Scientist: A tryptophan sits beside an arginine in the site on our target, a bacterial DUF2442 domain-containing protein.

The target sequence is MNTVVKLETRIKSVEVTEDSIIAHLIDGRTISVPLVWSWRLTEATPQQRKKFEIIGDGHGVHWPDIDEDISAEGMLYGIPAPRPRQLQTHD

The starting minibinder is MSEKSRIEYAEFRIRFFKNDLDRLMVKAEEVEGDPRALRRTLRAIERLAREKEELGRRLKRFVERGEGSLAGLEREIDALAEKFERALQ

This is the structural model for those sequences.
């Protein structure tokens, strides 16, 4: 068992495909999660999906046009962002 | 971890509580048929939302004016994260 490898779940870049959100991590790993986990990205246009910012020193990604935030940790542990019916949020 | 990195991470953590609030709102919809449970859940969500906003303002004052301490803010962010975890269980 290695005891000197320190895994750091920080995002270098992301890609949104027709069915997936793919994050490339600075430690070399790639994480893919289903697009349907994010209702905002699912409903977004291709142009909106391409406009993202890596924030929080790589711990998250922000899509400004749709006000979506995804955490590197959330992708790793599978934390979906469900749509609340009552929330008057933001599009 | 540098102070700049710590500040950026703290900003992200505070922003990201928005997703926990969304999850709590979905949970509140699950108890709409129980008025007492719904009221308790909505009040808890409202308090947590206020705590998030206050932490955001305090971090901004630290960054802009040096008010408070970063370590103190980090501890309060941790405490708020624990509150969200308990509320979502």
């Amino acid at each position: 068992m290695n005891t000197v490898v320190k895994l750091e779940t920080r995002i270098k870049s992301v890609e949104v495909t027709e069915d997936s959100i793919i994050a490339h991590l600075i430690d070399g790993r790639t994480i893919s999660v289903p697009l349907v986990w994010s209702w905002r990205l699912t409903e977004a246009t291709p142009q909106q999906r391409k406009k993202f910012e890596i924030i929080g020193d790589g711990h998250g990604v922000h899509w400004p046009d749709i006000d979506e935030d995804i955490s590197a940790e959330g992708m790793l542990y599978g934390i979906p962002a469900p749509r609340p019916r009552q929330l008057q949020t933001h599009d | 971890m540098s102070e700049k990195s710590r500040i950026e991470y703290a900003e992200f953590r505070i922003r990201f509580f928005k997703n926990d609030l969304d999850r709590l709102m979905v949970k509140a919809e699950e108890v709409e048929g129980d008025p007492r449970a719904l009221r308790r859940t909505l009040r808890a969500i409202e308090r947590l939302a206020r705590e998030k906003e206050e932490l955001g303002r305090r971090l901004k004052r630290f960054v802009e004016r040096g008010e408070g301490s970063l370590a103190g803010l980090e501890r309060e962010i941790d405490a708020l994260a624990e509150k969200f975890e308990r509320a979502l269980q």

Colleague: All structures and binding outcomes here are computed predictions, not measurements. The binder's first helix lies across target strands and a proline-rich loop. Each candidate mutates the working design, the best so far.

Scientist: What does R15P+D22E do? Binder Arg15 touches target Asp69, and binder Asp22 pairs with target Arg40.

Colleague: It is disfavored by the calculation, and no reliable complex emerges. Proline probably disrupts the helix, though the mutations aren't separated.

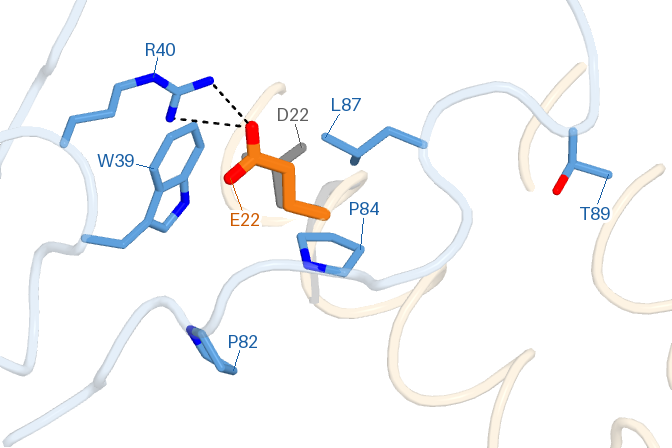
D22E near target Trp39, Arg40 and Pro84, with the old side chain gray, the new one orange and target residues blue. Throughout, dashed lines are the polar contacts of just the one model drawn; the text follows the consensus of the predictions, so the two can differ.

Scientist: And D22W+R23Y? That replaces Arg40's partner and the arginine against target Pro82.

Colleague: The calculation is indifferent, so the start stays. Tryptophan grazes target Trp39 and Arg40, and tyrosine finds no lasting partner. Why losing the salt bridge costs nothing is unclear.

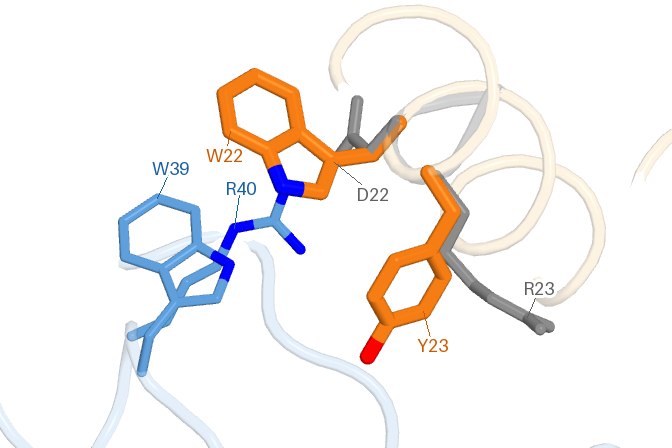
D22W+R23Y near target Trp39 and Arg40, with the old binder laid onto the new pose.

Scientist: In F12L+E29W, the phenylalanine covers target Ile55, Gly56, His59, Gly60 and Ser71, while the glutamate pairs with target Arg85.

Colleague: That is strongly disfavored, with no dependable placement. Lost packing or lost charge pairing could be responsible.

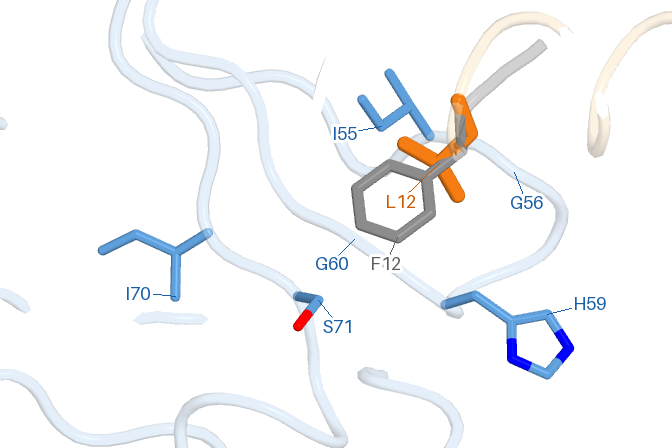
F12L near target Ile55, His59 and Ser71.

Scientist: What about R15L+K18N+E29D? The original residues meet target Asp69, Asp67 and Arg85.

Colleague: The calculation strongly disfavors it and cannot settle the binder in place. Removing two positive charges facing target acids is a plausible cause, as is shortening Arg85's partner.

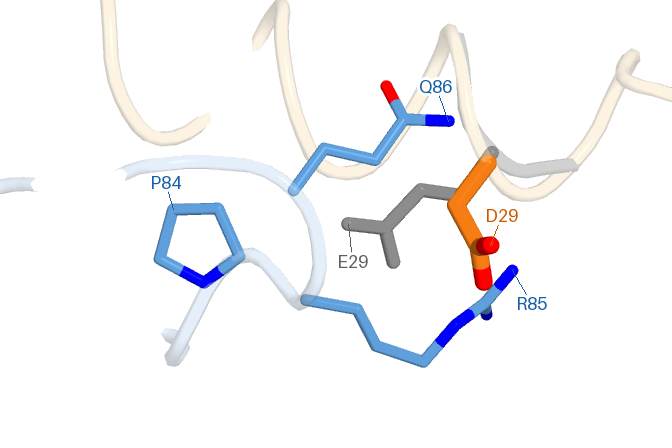
E29D near target Pro84, Arg85 and Gln86, with the variant laid onto the earlier pose.

Scientist: F12L+F16M changes the ring over target Ile55 and another against target Asp69, Ile70 and Ser71.

Colleague: This pair is favored and becomes the working design. Leucine keeps its predecessor's contacts except Ser71, methionine keeps its own, and binder Asp22 gains a hydrogen bond to target Trp39. Nonaromatic side chains may seat the helix better. Leucine's acceptance here casts suspicion on E29W earlier.

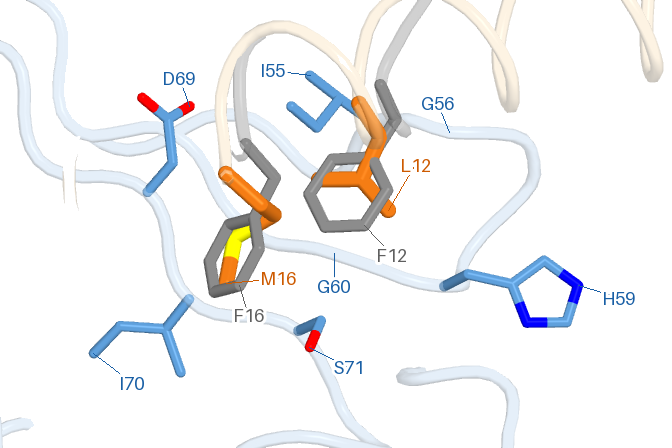
F12L+F16M near target Ile55, His59, Ile70 and Ser71.

Scientist: How does R15K+E32L fare? Binder Arg15 now engages target His62 and Asp69, and binder Glu32 pairs with target Arg85.

Colleague: It comes out disfavored. Lysine merely touches Asp69, and leucine brushes target Gln86. The lost salt bridges probably matter.

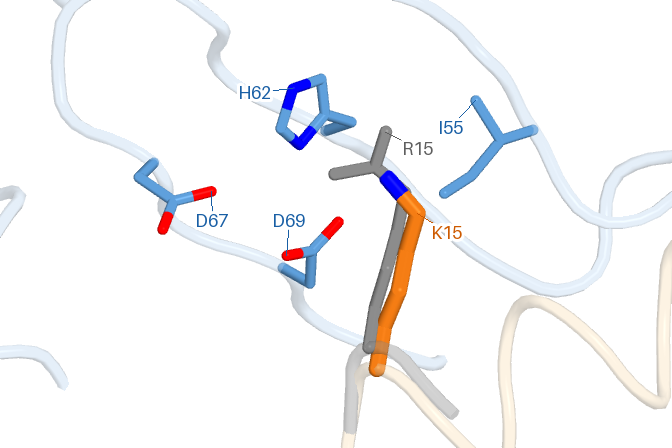
R15K near target His62, Asp67 and Asp69.

Scientist: And L12T+D22G? The leucine lies over target Ile55 and its neighbors, and the aspartate holds target Trp39 and Arg40.

Colleague: The calculation disfavors it. Threonine reaches only target His59, and glycine gives up both polar interactions. Reduced packing and a floppier helix may also contribute.

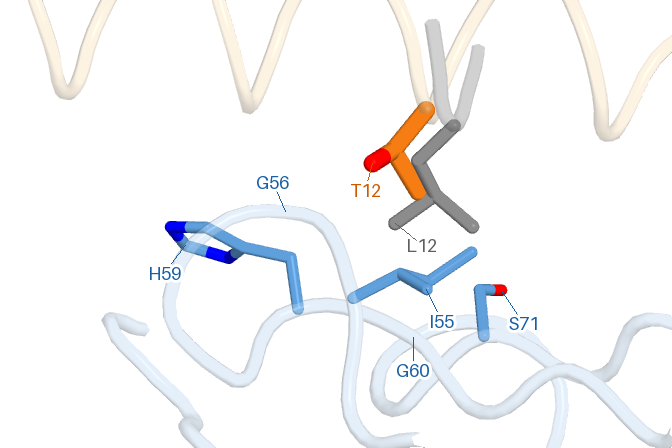
L12T near target Ile55, His59 and Gly60.

Scientist: L12Y+K18H replaces that leucine and the lysine contacting target Arg40, Asp67 and Asp69.

Colleague: It is disfavored too. Tyrosine covers the patch and hydrogen-bonds to target His59's backbone. Histidine bonds to Arg40 but abandons both acids, which may outweigh those gains.

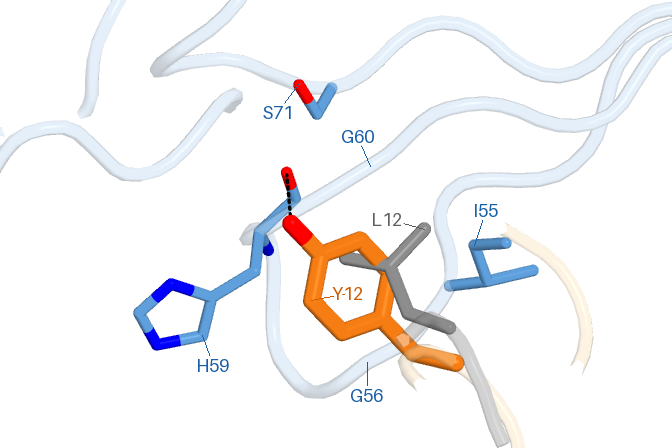
L12Y near target Ile55, His59 and Ser71.

Scientist: What of L12K+R15K+R39G? Besides the residues facing target Ile55 and Asp69, it changes binder Arg39, on the second helix, which pairs with target Asp91.

Colleague: Strongly disfavored, with no credible binding arrangement. A charge on the greasy patch may be costly, but both arginines vanish with it.

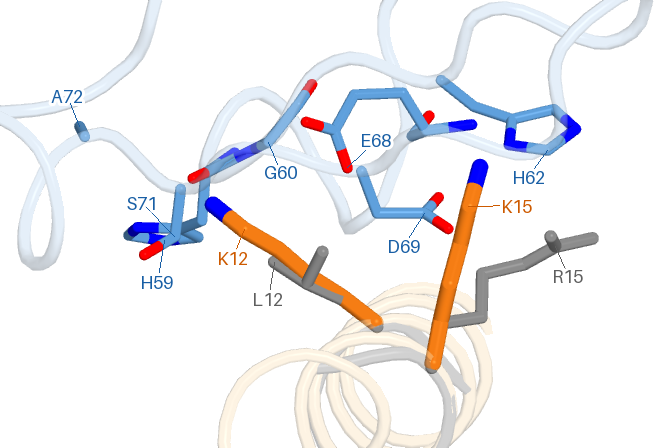
L12K+R15K near target His59, His62 and Asp69, with the variant laid onto the earlier pose.

Scientist: Consider N19Q+D20S+D22E. Binder Asn19 bonds to target Asp69's backbone, binder Asp20 has no regular partner, and binder Asp22 holds target Trp39 and Arg40.

Colleague: The calculation favors it, and all three join the working design. Glutamine keeps the backbone bond and adds one to target Glu68. Glutamate keeps its polar partners and adds packing against target Trp39 and Leu87, while serine stays unengaged. Longer reach probably helps, though no mutation is isolated.

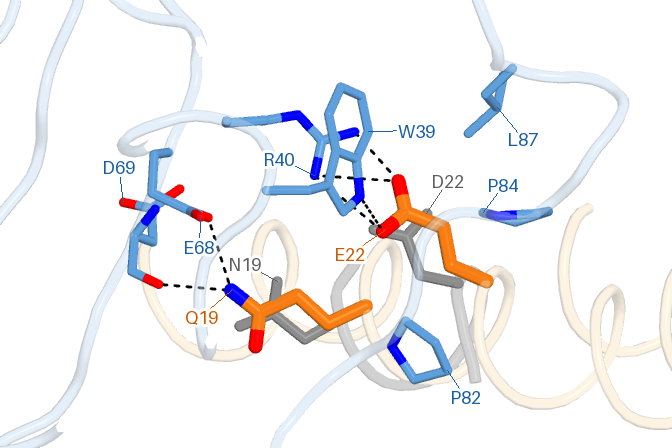
N19Q+D22E near target Trp39, Arg40, Glu68 and Asp69.

Scientist: Then R15K+E22Q, at the arginine against target His62 and Asp69 and the glutamate just introduced?

Colleague: That is heavily disfavored, and the binder shifts. Lysine pairs with target Asp67 and Asp69, but glutamine leaves target Trp39 and Arg40 for Pro82. Neutralizing the glutamate may release an anchor in this design.

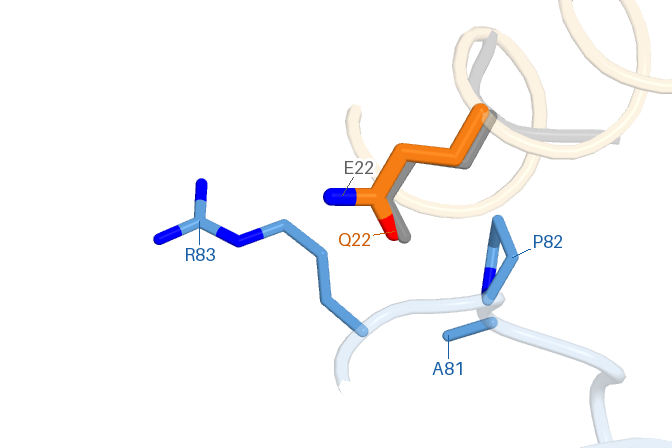
E22Q near target Ala81, Pro82 and Arg83, with the old binder laid onto the new pose.

Scientist: In Q19N+V26D, the glutamine bonds to target Glu68 and Asp69, and the valine rests on target Pro82 and Pro84.

Colleague: The calculation disfavors it by a wide margin. The binder moves, asparagine loses those bonds, and aspartate pairs with target Arg85. Proline rings likely suit a nonpolar neighbor better, although the shorter amide may share the blame.

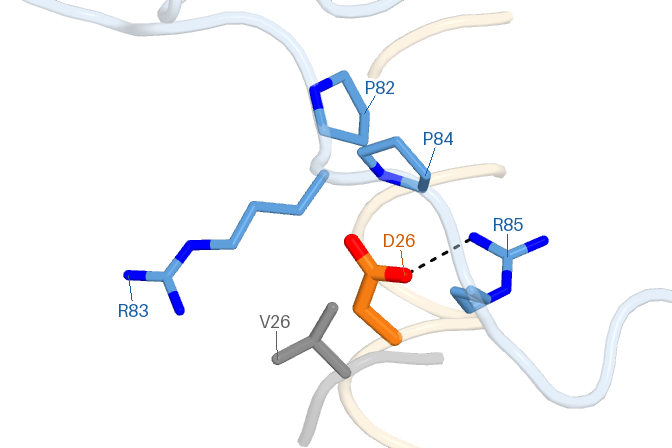
V26D near target Pro82, Pro84 and Arg85.

Scientist: What about E8P+L12M+K18G? The glutamate bonds to target Gly56's backbone, the leucine touches target Ile55 and Gly60, and the lysine holds target Asp67.

Colleague: It is disfavored, and the placement changes. Proline touches Gly56 and methionine still covers Ile55, but glycine loses Asp67. Proline and glycine could both weaken the helix.

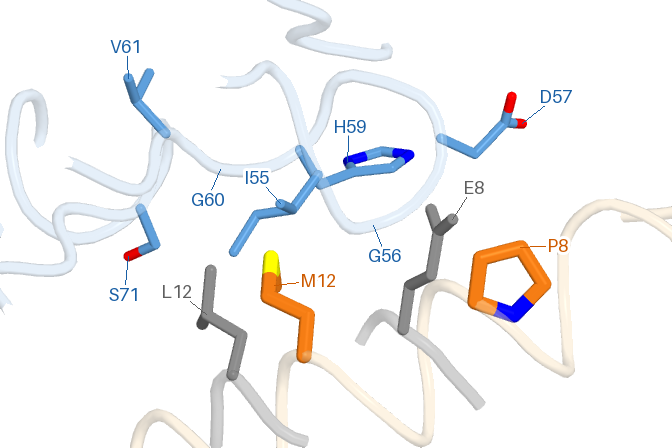
E8P+L12M near target Ile55, Gly56 and His59.

Scientist: And S5Q+M16H+E32D? The serine touches target Gly56, the methionine spans target Asp69 to Ser71, and the glutamate pairs with target Arg85.

Colleague: This set is strongly disfavored and yields no trustworthy complex. Polar, rigid histidine may fit the strand poorly, but the cause is unresolved.

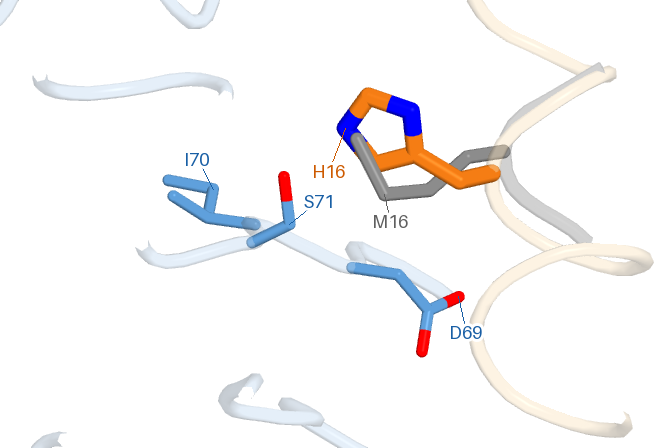
M16H near target Asp69, Ile70 and Ser71.

Scientist: K18Q+E22K changes the partners of target Asp67 and Arg40.

Colleague: The calculation sharply disfavors it, leaving the binding geometry uncertain. Presumably both salt bridges go, and the new lysine repels Arg40.

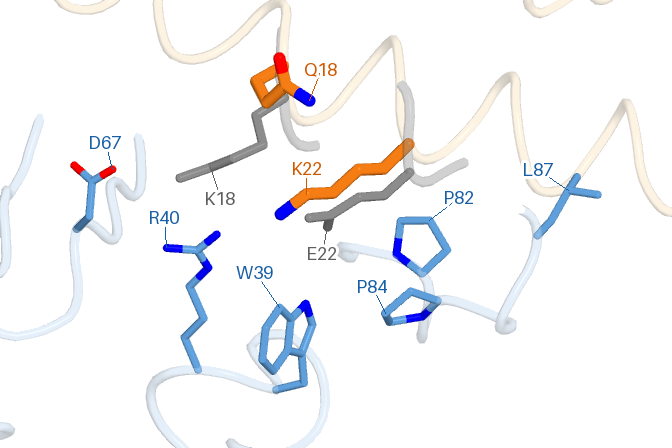
K18Q+E22K near target Trp39, Arg40 and Asp67.

Scientist: How about M16L+K18R, at the methionine along target Asp69 to Ser71 and the lysine on target Asp67?

Colleague: It is disfavored. Arginine pairs with both Asp67 and Asp69, but leucine touches only Asp69. The branched chain may lack methionine's reach, though arginine could cost something too.

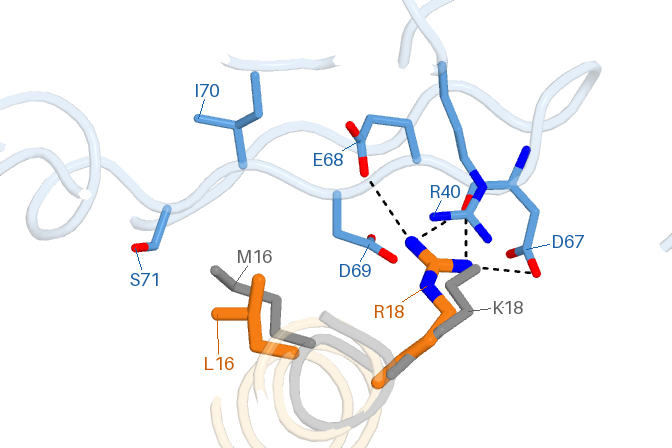
M16L+K18R near target Asp67, Asp69, Ile70 and Ser71.

Scientist: R58K+L59M alters two residues on the binder's second helix, neither in regular contact with the target.

Colleague: The calculation favors this candidate, making it the working design. Neither new residue engages the target, so contacts don't explain the gain.

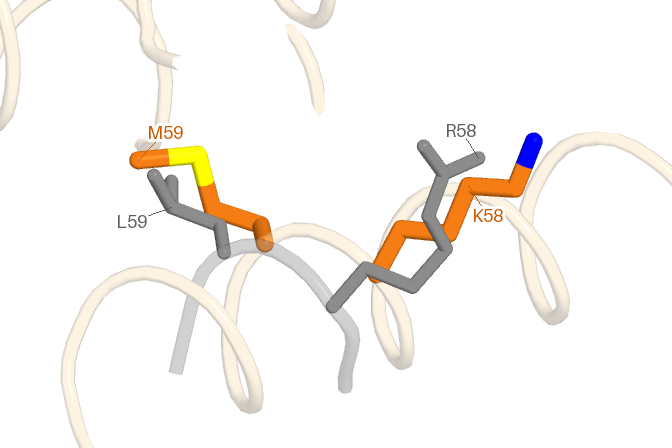
R58K+L59M, with no target residue close enough to draw.

Scientist: What does E22L+M25I do? The glutamate holds target Trp39 and Arg40, and the methionine lies against target Pro84 and Leu87.

Colleague: It is strongly disfavored. Leucine settles on target Pro82 and Pro84, while isoleucine keeps only Pro84. That packing apparently cannot replace the lost interactions.

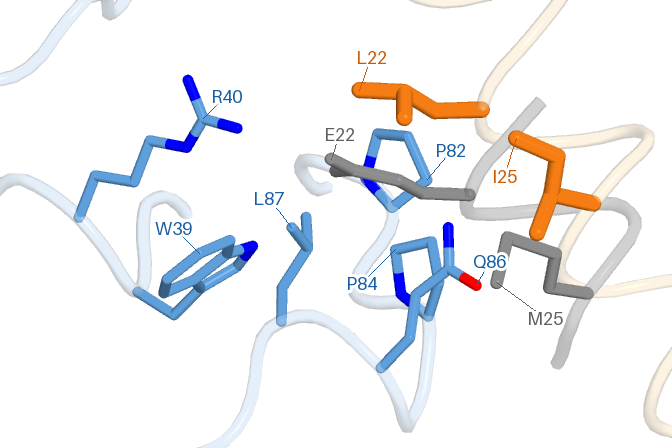
E22L+M25I near target Trp39, Arg40, Pro84 and Leu87.

Scientist: And S5E+K18R+R36E? The serine touches target Gly56, the lysine holds target Asp67, and binder Arg36, on the second helix, has no stable target partner.

Colleague: The calculation disfavors it. Binder Glu5 approaches target Asp57, suggesting repulsion. The new arginine repeats lysine's contacts, and binder Glu36 stays unengaged.

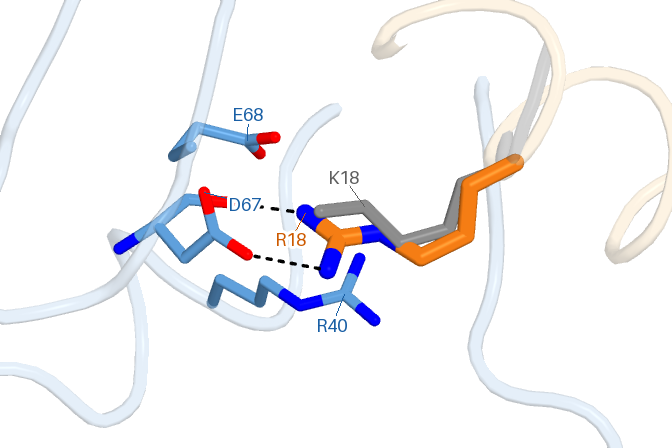
K18R near target Arg40, Asp67 and Glu68.

Scientist: Which design is best overall?

Colleague: The one carrying F12L+F16M+N19Q+D20S+D22E+R58K+L59M. It is strongly favored over the start, with a confidently predicted interface.

Its sequence is MSEKSRIEYAELRIRMFKQSLERLMVKAEEVEGDPRALRRTLRAIERLAREKEELGRKMKRFVERGEGSLAGLEREIDALAEKFERALQ

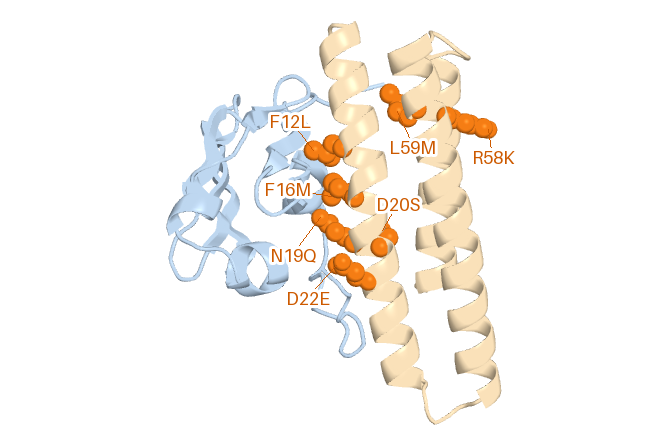
The final complex, with the target pale blue, the binder pale orange and side chains that differ from the start as orange spheres.

Scientist: So what does this target want?

Colleague: The mutations come in groups, so individual preferences are inferred. Against the target strands, the predictions favor leucine at binder position 12 and methionine at 16. They favor binder Arg15, Lys18 and Gln19 facing the target's acidic Asp67 to Asp69, and binder Glu22 reaching target Trp39 and Arg40. Along the loop, they favor keeping nonpolar binder Met25 and Val26 on the target prolines, and binder Glu29 and Glu32 beside target Arg85.

They disfavor candidates that put proline or glycine in the contact helix, add charge at binder positions 12 or 26, bring another acid toward target Asp57, or neutralize or reverse binder Glu22.